Side-chain changes in a nanobody modelled against a TNT 1-94 Pol polyprotein

The target is the retrovirus-related Pol polyprotein from transposon TNT 1-94 of Pentapetalae, possibly a single domain of it.

Target sequence: MRQKHQGSTKVKRAQLQALRREFELLTMKEGEKVDIFLGRALSMVNKMKSNGENMEQSMVVSKILRSLTSKYNYIVCSIEESNDLSSLTLDELHGSLLVHEQRMQEQSVEEQVLKISQDESLGQGRG

Starting nanobody, numbered sequentially: QVQLVESGGGSVQAGGSLRLSCAASGSTDDIIVVGWFRQAPGKEREGVAALVVYFGRKYYANSVKGRFTVSLDNAKNTVYLQMNSLKPEDTALYYCAAGDVDDDRTTPFDVFDYWGQGTQVTVSA

The two are predicted to dock like this:
Amino acid sequence: MRQKHQGSTKVKRAQLQALRREFELLTMKEGEKVDIFLGRALSMVNKMKSNGENMEQSMVVSKILRSLTSKYNYIVCSIEESNDLSSLTLDELHGSLLVHEQRMQEQSVEEQVLKISQDESLGQGRG
Amino acid sequence: QVQLVESGGGSVQAGGSLRLSCAASGSTDDIIVVGWFRQAPGKEREGVAALVVYFGRKYYANSVKGRFTVSLDNAKNTVYLQMNSLKPEDTALYYCAAGDVDDDRTTPFDVFDYWGQGTQVTVSA
């Protein structure tokens, strides 16, 4: 039994090292929705746990905050200044990121409206 | 590989309800999104509902919002679509779909690699 666990432990350790590397390289993609990015991140966390990794919630929270696209820089700074990251839950982080994502979508619509109005002014220009 | 098998389709009068089920089997650990799509005769397949497995966030097409509810039972690896206040325009072949972490996905309704065979829903006036 223990001899097979030693062989199984070696395989699990090698798999865990590969998963750690993947997790360290994990970043949010351009245009990716928060739900999708967090889903990818938590899938990796669950795989690492299955291979013997013990991950504190605060480590996962910190990785997520470091891995967001630069469009989230403002909310990341705000979260870090307003919270004790050792006690921030994944649900709380998720909620804050969703609110910010909605705000960015509204701001993008406003920018397109301004561009259309500017183009109409130029095209209709004062003769 | 992931296999998806739908059930629960049938015929119902307008205003009625049906509950679709989708049993998932195989290597489901990497599935991050599950959803329901439908295709009426002569139309393109359209997204109906999606559920992101982590955090349980649900997304709906505007045409079904408030009437349909997607849910997941992780213990049974089964996705449900509760369809209430059914209308004749809901008549379609309904497909269960799943997407994994390796897909080039950015939104919940993006590319799905795994599809069921479909279950027919017919709503009479």
């Amino acid at each position: 039994m223990r001899q097979k666990h030693q062989g199984s432990t070696k395989v699990k350790r090698a798999q865990l090292q590969a998963l750690r590397r993947e997790f360290e390289l994990l970043t949010m993609k351009e245009g990716e929705k928060v739900d999708i990015f967090l889903g990818r991140a938590l899938s990796m966390v669950n795989k690492m746990k299955s291979n013997g990794e013990n991950m504190e919630q605060s480590m996962v929270v910190s990785k997520i905050l470091r891995s967001l696209t630069s469009k989230y820089n403002y909310i990341v700074c705000s979260i870090e200044e307003s919270n004790d990251l050792s006690s921030l839950t994944l649900d709380e982080l998720h909620g804050s990121l969703l609110v910010h994502e909605q705000r960015m979508q509204e701001q993008s619509v406003e920018e397109q409206v301004l561009k259309i109005s500017q183009d109409e002014s130029l095209g209709q220009g004062r003769g | 590989q992931v296999q998806l098998v739908e059930s629960g389709g049938g015929s119902v009068q307008a205003g009625g309800s049906l509950r679709l089920s989708c049993a998932a089997s195989g290597s489901t650990d990497d599935i991050i999104v599950v959803g329901w799509f439908r295709q009426a005769p002569g139309k393109e397949r359209e997204g109906v509902a999606a559920l992101v497995v982590y955090f349980g966030r649900k997304y709906y097409a505007n045409s079904v919002k408030g009437r349909f509810t997607v849910s997941l039972d992780n213990a049974k690896n089964t996705v449900y679509l509760q369809m209430n206040s059914l209308k004749p325009e809901d008549t379609a072949l309904y497909y269960c779909a799943a997407g994994d972490v390796d897909d080039d996905r950015t939104t919940p309704f993006d590319v799905f690699d795994y599809w069921g065979q479909g279950t027919q829903v017919t709503v009479s006036a």

None of these binders has been made or assayed; all structures and effects on binding are predictions.

Design 1 introduces I32F+V52Y+R57N+T106Y into the starting nanobody, the initial incumbent. Binder Ile32 grazes the target helix around Gly39, Val52 rests on target Asp35, and Arg57 forms a salt bridge with Asp35 and contacts Leu98. Binder Thr106 lies against target Gly31 and Glu32, with a main-chain hydrogen bond to Lys33. Predicted affinity decreases sharply. No reliable pose emerges; the added aromatic bulk or the lost charge could be responsible.

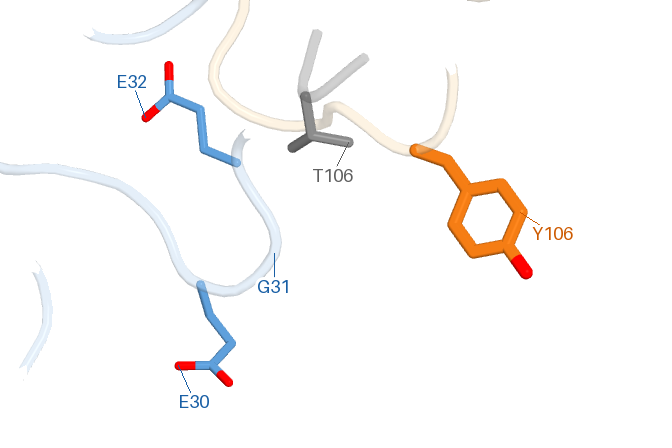
T106Y, overlaid on the earlier pose, near target Glu30, Gly31 and Glu32, with the old side chain gray, the new one orange and target residues blue. The close-ups each come from a single predicted structure, whose polar contacts are dashed; the discussion ignores those that don't recur across predictions.

Design 2 carries V101A+D103S, both in CDR3. Binder Val101 contacts target Arg40, and Asp103 only brushes Lys29. Predicted binding is improved, and this becomes the incumbent. Ala101 still meets Arg40, and Ser103 makes a backbone hydrogen bond to Lys29. Binder Pro108 gains contact with Lys33, while Arg105 draws back from Ile36. Smaller side chains may let the loop settle more comfortably.

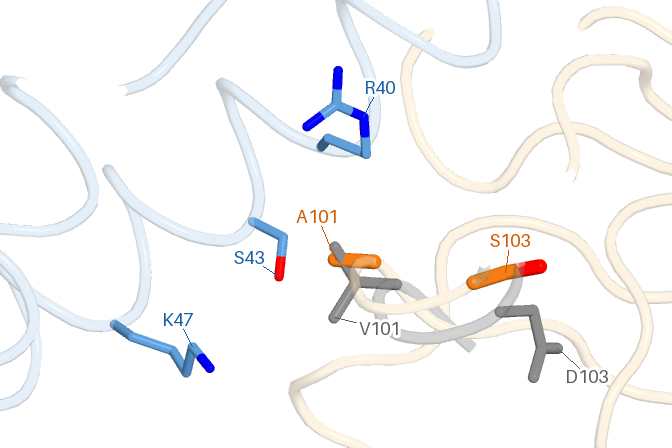
V101A+D103S with target Arg40, Ser43 and Lys47.

Design 3 makes D30Y+F55Y. Binder Asp30 pairs with target Lys47, and Phe55 nestles among Leu38, Leu42, Leu90 and His94. The variant ranks far worse and has no dependable pose. A hydroxyl may be costly to bury among leucines, although the salt bridge is removed at the same time.

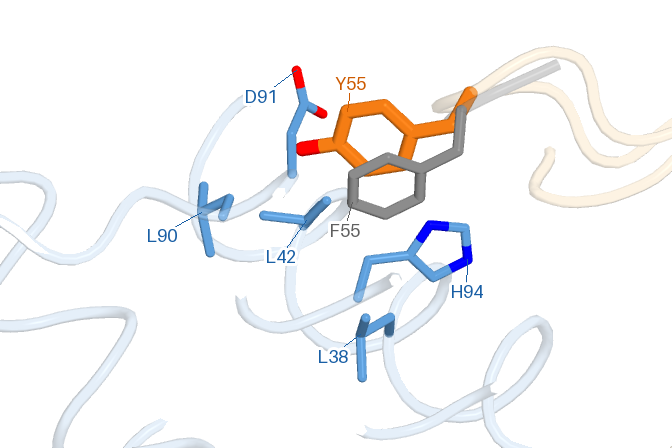
F55Y, overlaid on the earlier pose, with target Leu38, Leu42, Leu90, Asp91 and His94.

Design 4 combines I32V+A101V+R105D+V111L. Binder Ile32 contacts target Ile36 and Gly39, Ala101 meets Arg40, and Val111 and, marginally, Arg105 touch Ile36. The combination is predicted to be strongly deleterious, and its placement is uncertain. Since the starting design accommodates Val101, disturbed packing around Ile36 is a more plausible cause.

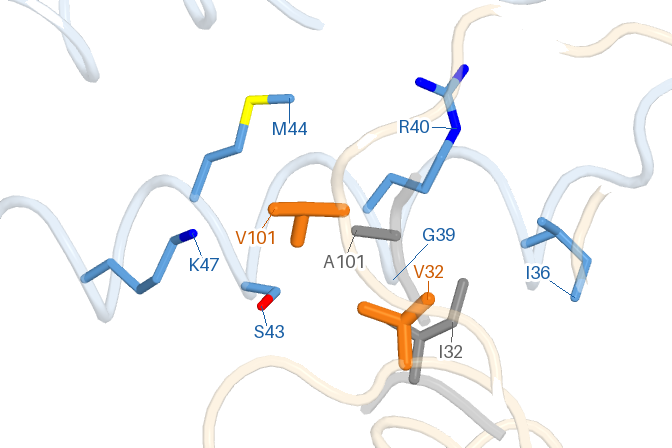
I32V and A101V with target Ile36, Gly39, Arg40, Ser43, Met44 and Lys47.

Design 5 has the single change R57L. Binder Arg57 forms its salt bridge with target Asp35 and lies along His94 and Leu98. The result is a much poorer predicted binder. Leu57 retains only His94, the pose shifts, and binder Thr106 loses its main-chain bond to Lys33. New contacts with target Glu110 do not compensate. Position 57 probably needs to offer Asp35 a polar partner, which leucine cannot do.

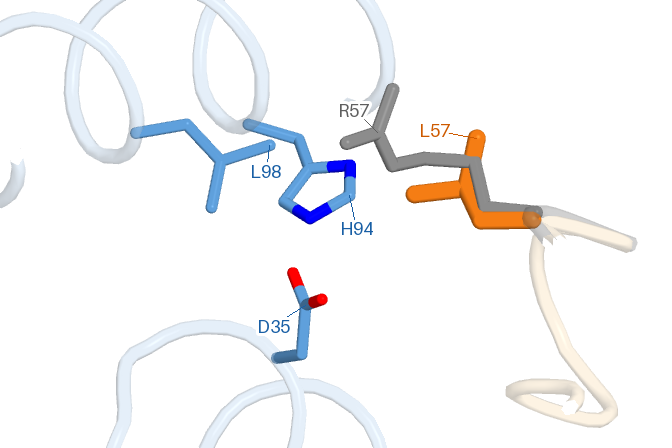
R57L with target Asp35, His94 and Leu98, the old binder overlaid on the new pose.

Design 6 tests I32H+Y54L. Binder Ile32 sits on target Ile36 and Gly39, while Tyr54 covers Gly39, Leu42 and Ser43 and hydrogen-bonds to Asn46. Predicted binding is greatly reduced, with no trustworthy pose. A polar ring at 32 or the loss of a flat ring at 54 might spoil the fit against this helix.

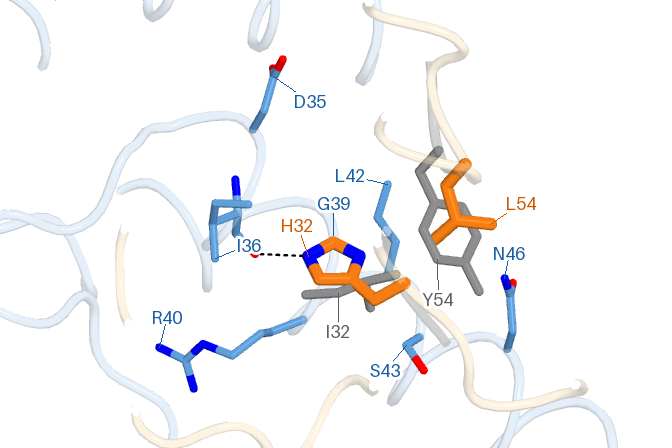
I32H+Y54L with target Asp35, Ile36, Gly39, Arg40, Leu42, Ser43 and Asn46.

Design 7 introduces R57K+Y59R. Both original residues engage target Asp35, Arg57 by a salt bridge and Tyr59 by a hydrogen bond. Predicted affinity decreases. In a shifted pose, Lys57 hardly reaches Asp35, and Arg59 grazes target Ser121 and Leu122 instead. Positive charge alone appears not to replace well-oriented bonds to the aspartate.

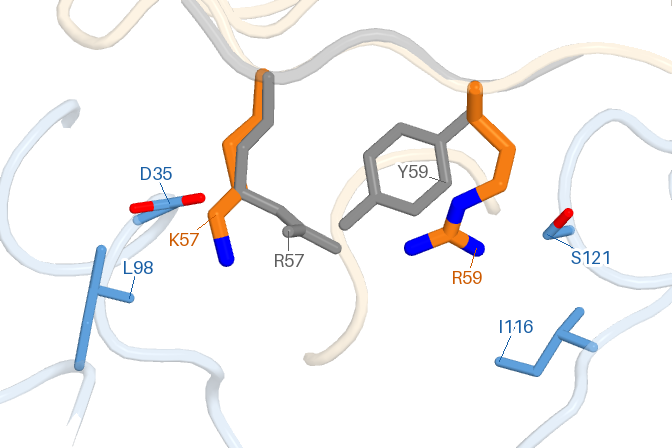
R57K+Y59R with target Asp35, Leu98, Ile116 and Ser121, the old binder overlaid on the new pose.

Design 8 carries F55P+S103K. Binder Phe55 occupies the target's leucine-rich patch, and Ser103 has its backbone bond to Lys29. This design ranks far worse, and no convincing complex forms. Proline would leave the patch largely uncovered and constrain CDR2, while the new lysine could repel Lys29.

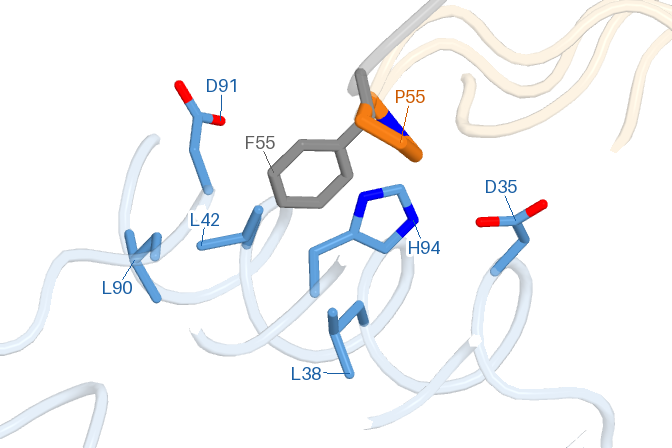
F55P, overlaid on the earlier pose, with target Asp35, Leu38, Leu42, Leu90, Asp91 and His94.

Design 9 makes D30Q+R57W, replacing the binder residues that form salt bridges with target Lys47 and Asp35, respectively. Predicted affinity falls steeply, and the pose is unresolved. As with Leu57, a largely nonpolar side chain may serve Asp35 poorly, though the change at 30 could contribute.

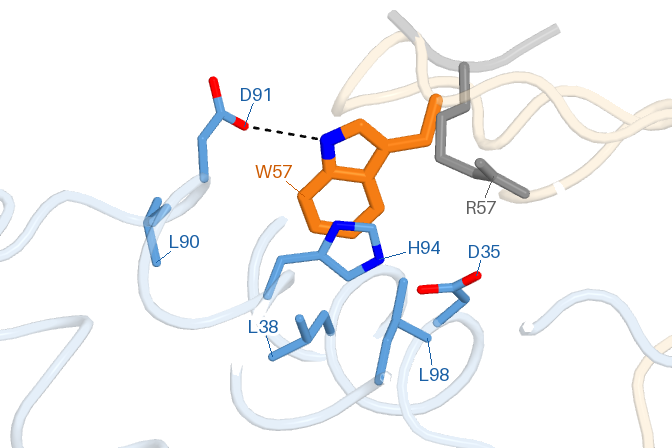
R57W with target Asp35, Leu38, Leu90, Asp91, His94 and Leu98.

Design 10 combines D30I+F55S+R57F+Y59V. Binder Asp30 pairs with target Lys47, Phe55 covers the leucine patch, and Arg57 and Tyr59 hold Asp35. The set is predicted to be highly deleterious. The nanobody docks differently: Ile30 has no stable partner, Ser55 hydrogen-bonds to target Glu110, Phe57 meets Glu110 and Val113, and Val59 meets Val113 and Ser117. Probably too little remains to hold the original site.

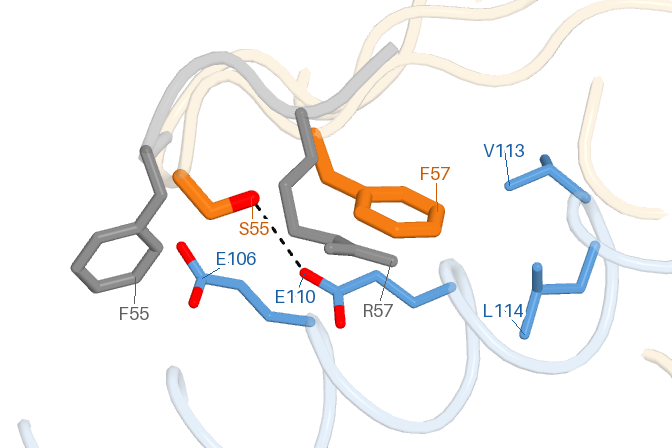
F55S and R57F with target Glu106, Glu110, Val113 and Leu114, the old binder overlaid on the new pose.

Design 11 changes one residue, V52W, where the binder's valine rests on target Asp35. It is a better predicted binder and becomes the incumbent. Trp52 reaches both Asp35 and Ile36. The broader packing presumably outweighs the loss of the hydrogen bonds from binder Tyr59 to Asp35 and from Ser103 to Lys29.

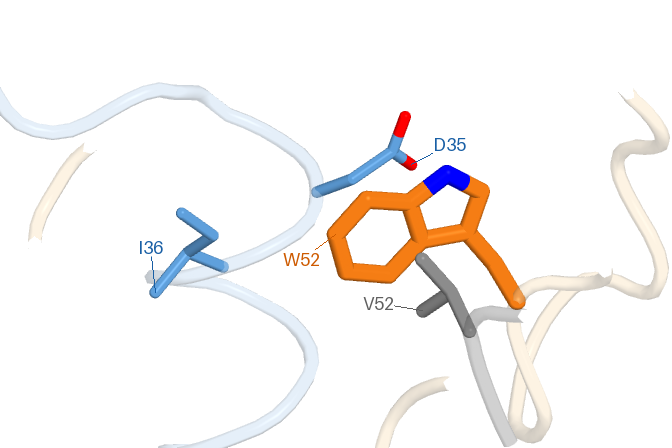
V52W with target Asp35 and Ile36.

Design 12 introduces D102Y+R105S. Binder Asp102 has no persistent target contact, and Arg105 only skims Ile36. Predicted affinity increases, and both changes are retained. Tyr102 hydrogen-bonds to target Lys47, while Ser105 remains peripheral. The tyrosine's longer reach may explain the gain, but removing an arginine near a basic target surface could also help.

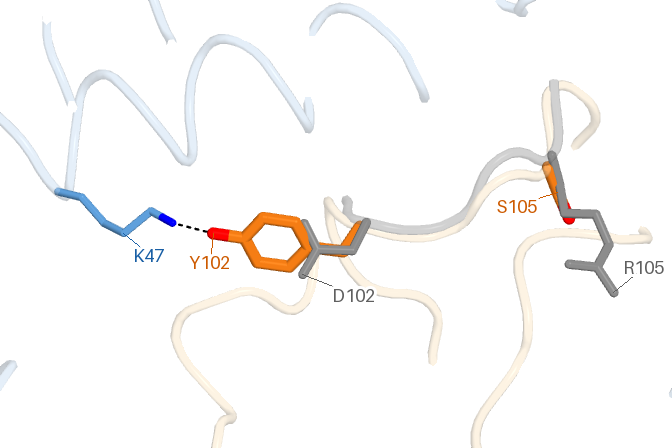
D102Y+R105S with target Lys47.

Design 13 carries D30S+W52A+R57T+P108I. Binder Asp30 pairs with target Lys47, Trp52 covers Asp35 and Ile36, Arg57 bridges to Asp35 beside His94 and Leu98, and Pro108 touches Lys33. It ranks better and takes over as incumbent. Ser30 hydrogen-bonds to Lys47, Thr57 hydrogen-bonds to Asp35 and His94, Ala52 keeps Asp35, and Ile108 spans Lys33 and Ile36. Binder Tyr59 regains Asp35, and Tyr102 switches from Lys47 to Glu22. Neutral hydrogen bonds apparently can replace these salt bridges, and Ile108 may supply the Ile36 packing that Trp52 provided, though no change is isolated.

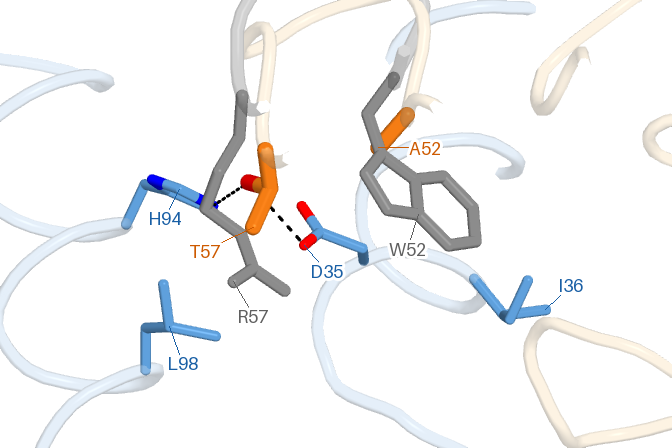
W52A and R57T with target Asp35, Ile36, His94 and Leu98.

Design 14 makes D29Y+I32T. Binder Asp29 lightly touches target Ser43 and Lys47, and Ile32 lies on Ile36 and Gly39. Predicted binding is markedly reduced. Tyr29 only grazes Lys47, and Thr32 trades Ile36 for Arg40. The pose shifts, separating binder Ser30 from Lys47, Phe55 from Leu90 and Tyr102 from its Glu22 hydrogen bond. Threonine may be too small and polar to seat the helix, although Tyr29 cannot be excluded as a cause.

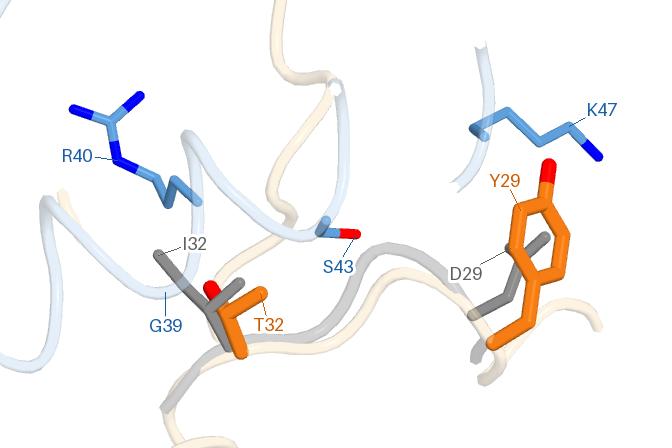
D29Y+I32T with target Gly39, Arg40, Ser43 and Lys47, the old binder overlaid on the new pose.

Design 15 tests D29Q+Y54H. Binder Asp29 lies at the rim near target Ser43 and Lys47; Tyr54 covers Gly39, Leu42 and Ser43 and bonds to Asn46. The pair is predicted to be roughly neutral and is not adopted. Gln29 brushes Ser43, and His54 keeps Gly39 and Leu42. The bonds to Asn46 and from binder Ser30 to Lys47 disappear, suggesting that ring packing matters more than either.

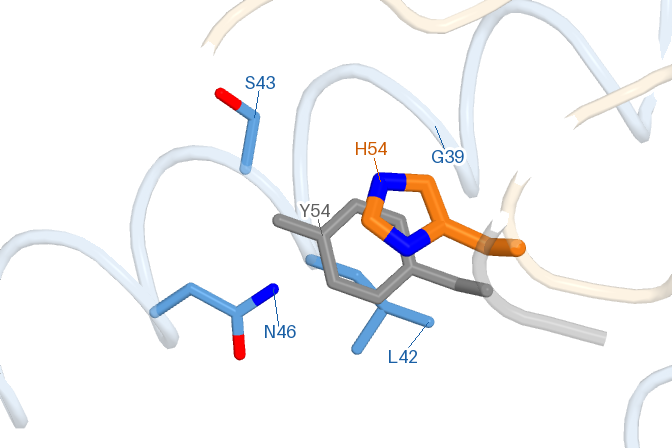
Y54H with target Gly39, Leu42, Ser43 and Asn46.

Design 16 introduces S30Y, replacing the binder serine that hydrogen-bonds to target Lys47. Predicted binding is essentially unchanged, and the incumbent stays. Tyr30 lies against Ser43 and Lys47, apparently exchanging a polar bond for comparable packing. This tolerance casts suspicion on F55Y in design 3, although the backgrounds differ.

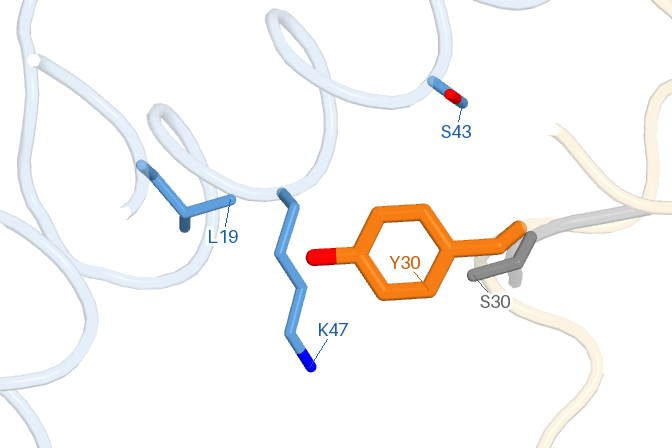
S30Y with target Leu19, Ser43 and Lys47.

Design 17 combines S30D+D104S+T106I+V111I. Binder Ser30 bonds to target Lys47, Asp104 skims Lys29, and Val111 contacts Ile36. Thr106 rests on Lys29 and Glu32 and shares a main-chain bond with Lys33. The variant is a poorer predicted binder. Asp30 restores the salt bridge, Ser104 stays marginal, and Ile111 touches Lys29 and Ile36, but Ile106 has no lasting contact. The pose shifts, taking binder Ile32 off Ile36 and Tyr54 off Ser43 and Asn46. Detachment from the target loop is a plausible cause.

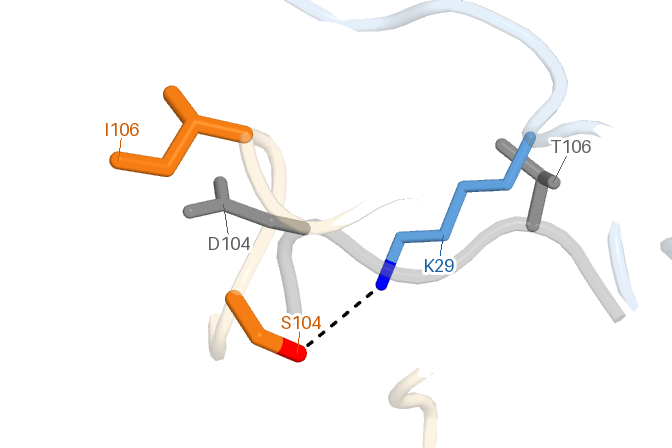
D104S and T106I with target Lys29, the old binder overlaid on the new pose.

Design 13 is the best overall. It ranks far better than the start, has a confidently modelled interface, and differs from the start by D30S+V52A+R57T+V101A+D102Y+D103S+R105S+P108I.

Final nanobody: QVQLVESGGGSVQAGGSLRLSCAASGSTDSIIVVGWFRQAPGKEREGVAALAVYFGTKYYANSVKGRFTVSLDNAKNTVYLQMNSLKPEDTALYYCAAGDAYSDSTTIFDVFDYWGQGTQVTVSA

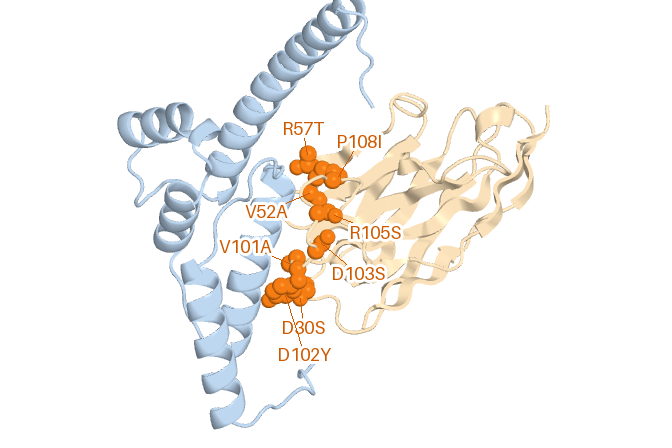
The final complex, with the target pale blue, the binder pale orange and side chains that differ from the start as orange spheres.

The predictions favor a binder that covers the target's nonpolar surfaces while satisfying Asp35. In CDR2, that means Phe55 against target Leu38, Leu42, Leu90 and His94, a ring at 54 over Gly39 and Leu42, and well-placed polar partners for Asp35, such as Thr57 and Tyr59. Target Ile36 is best covered by binder Ile32 and Val111, helped by Trp52 or by Ile108 alongside Ala52. In CDR3, the favored pattern has small residues at 101, 103 and 105, Tyr102 reaching target Glu22 or Lys47, and Thr106 paired with the Lys33 backbone. Binder position 30 accepts serine or tyrosine and needs no charge.

The predictions disfavor nonpolar residues at 57, most directly leucine. Every design that replaces binder Ile32, Phe55, Thr106 or Val111 also ranks worse, so these residues are best kept, although each is altered only alongside other changes.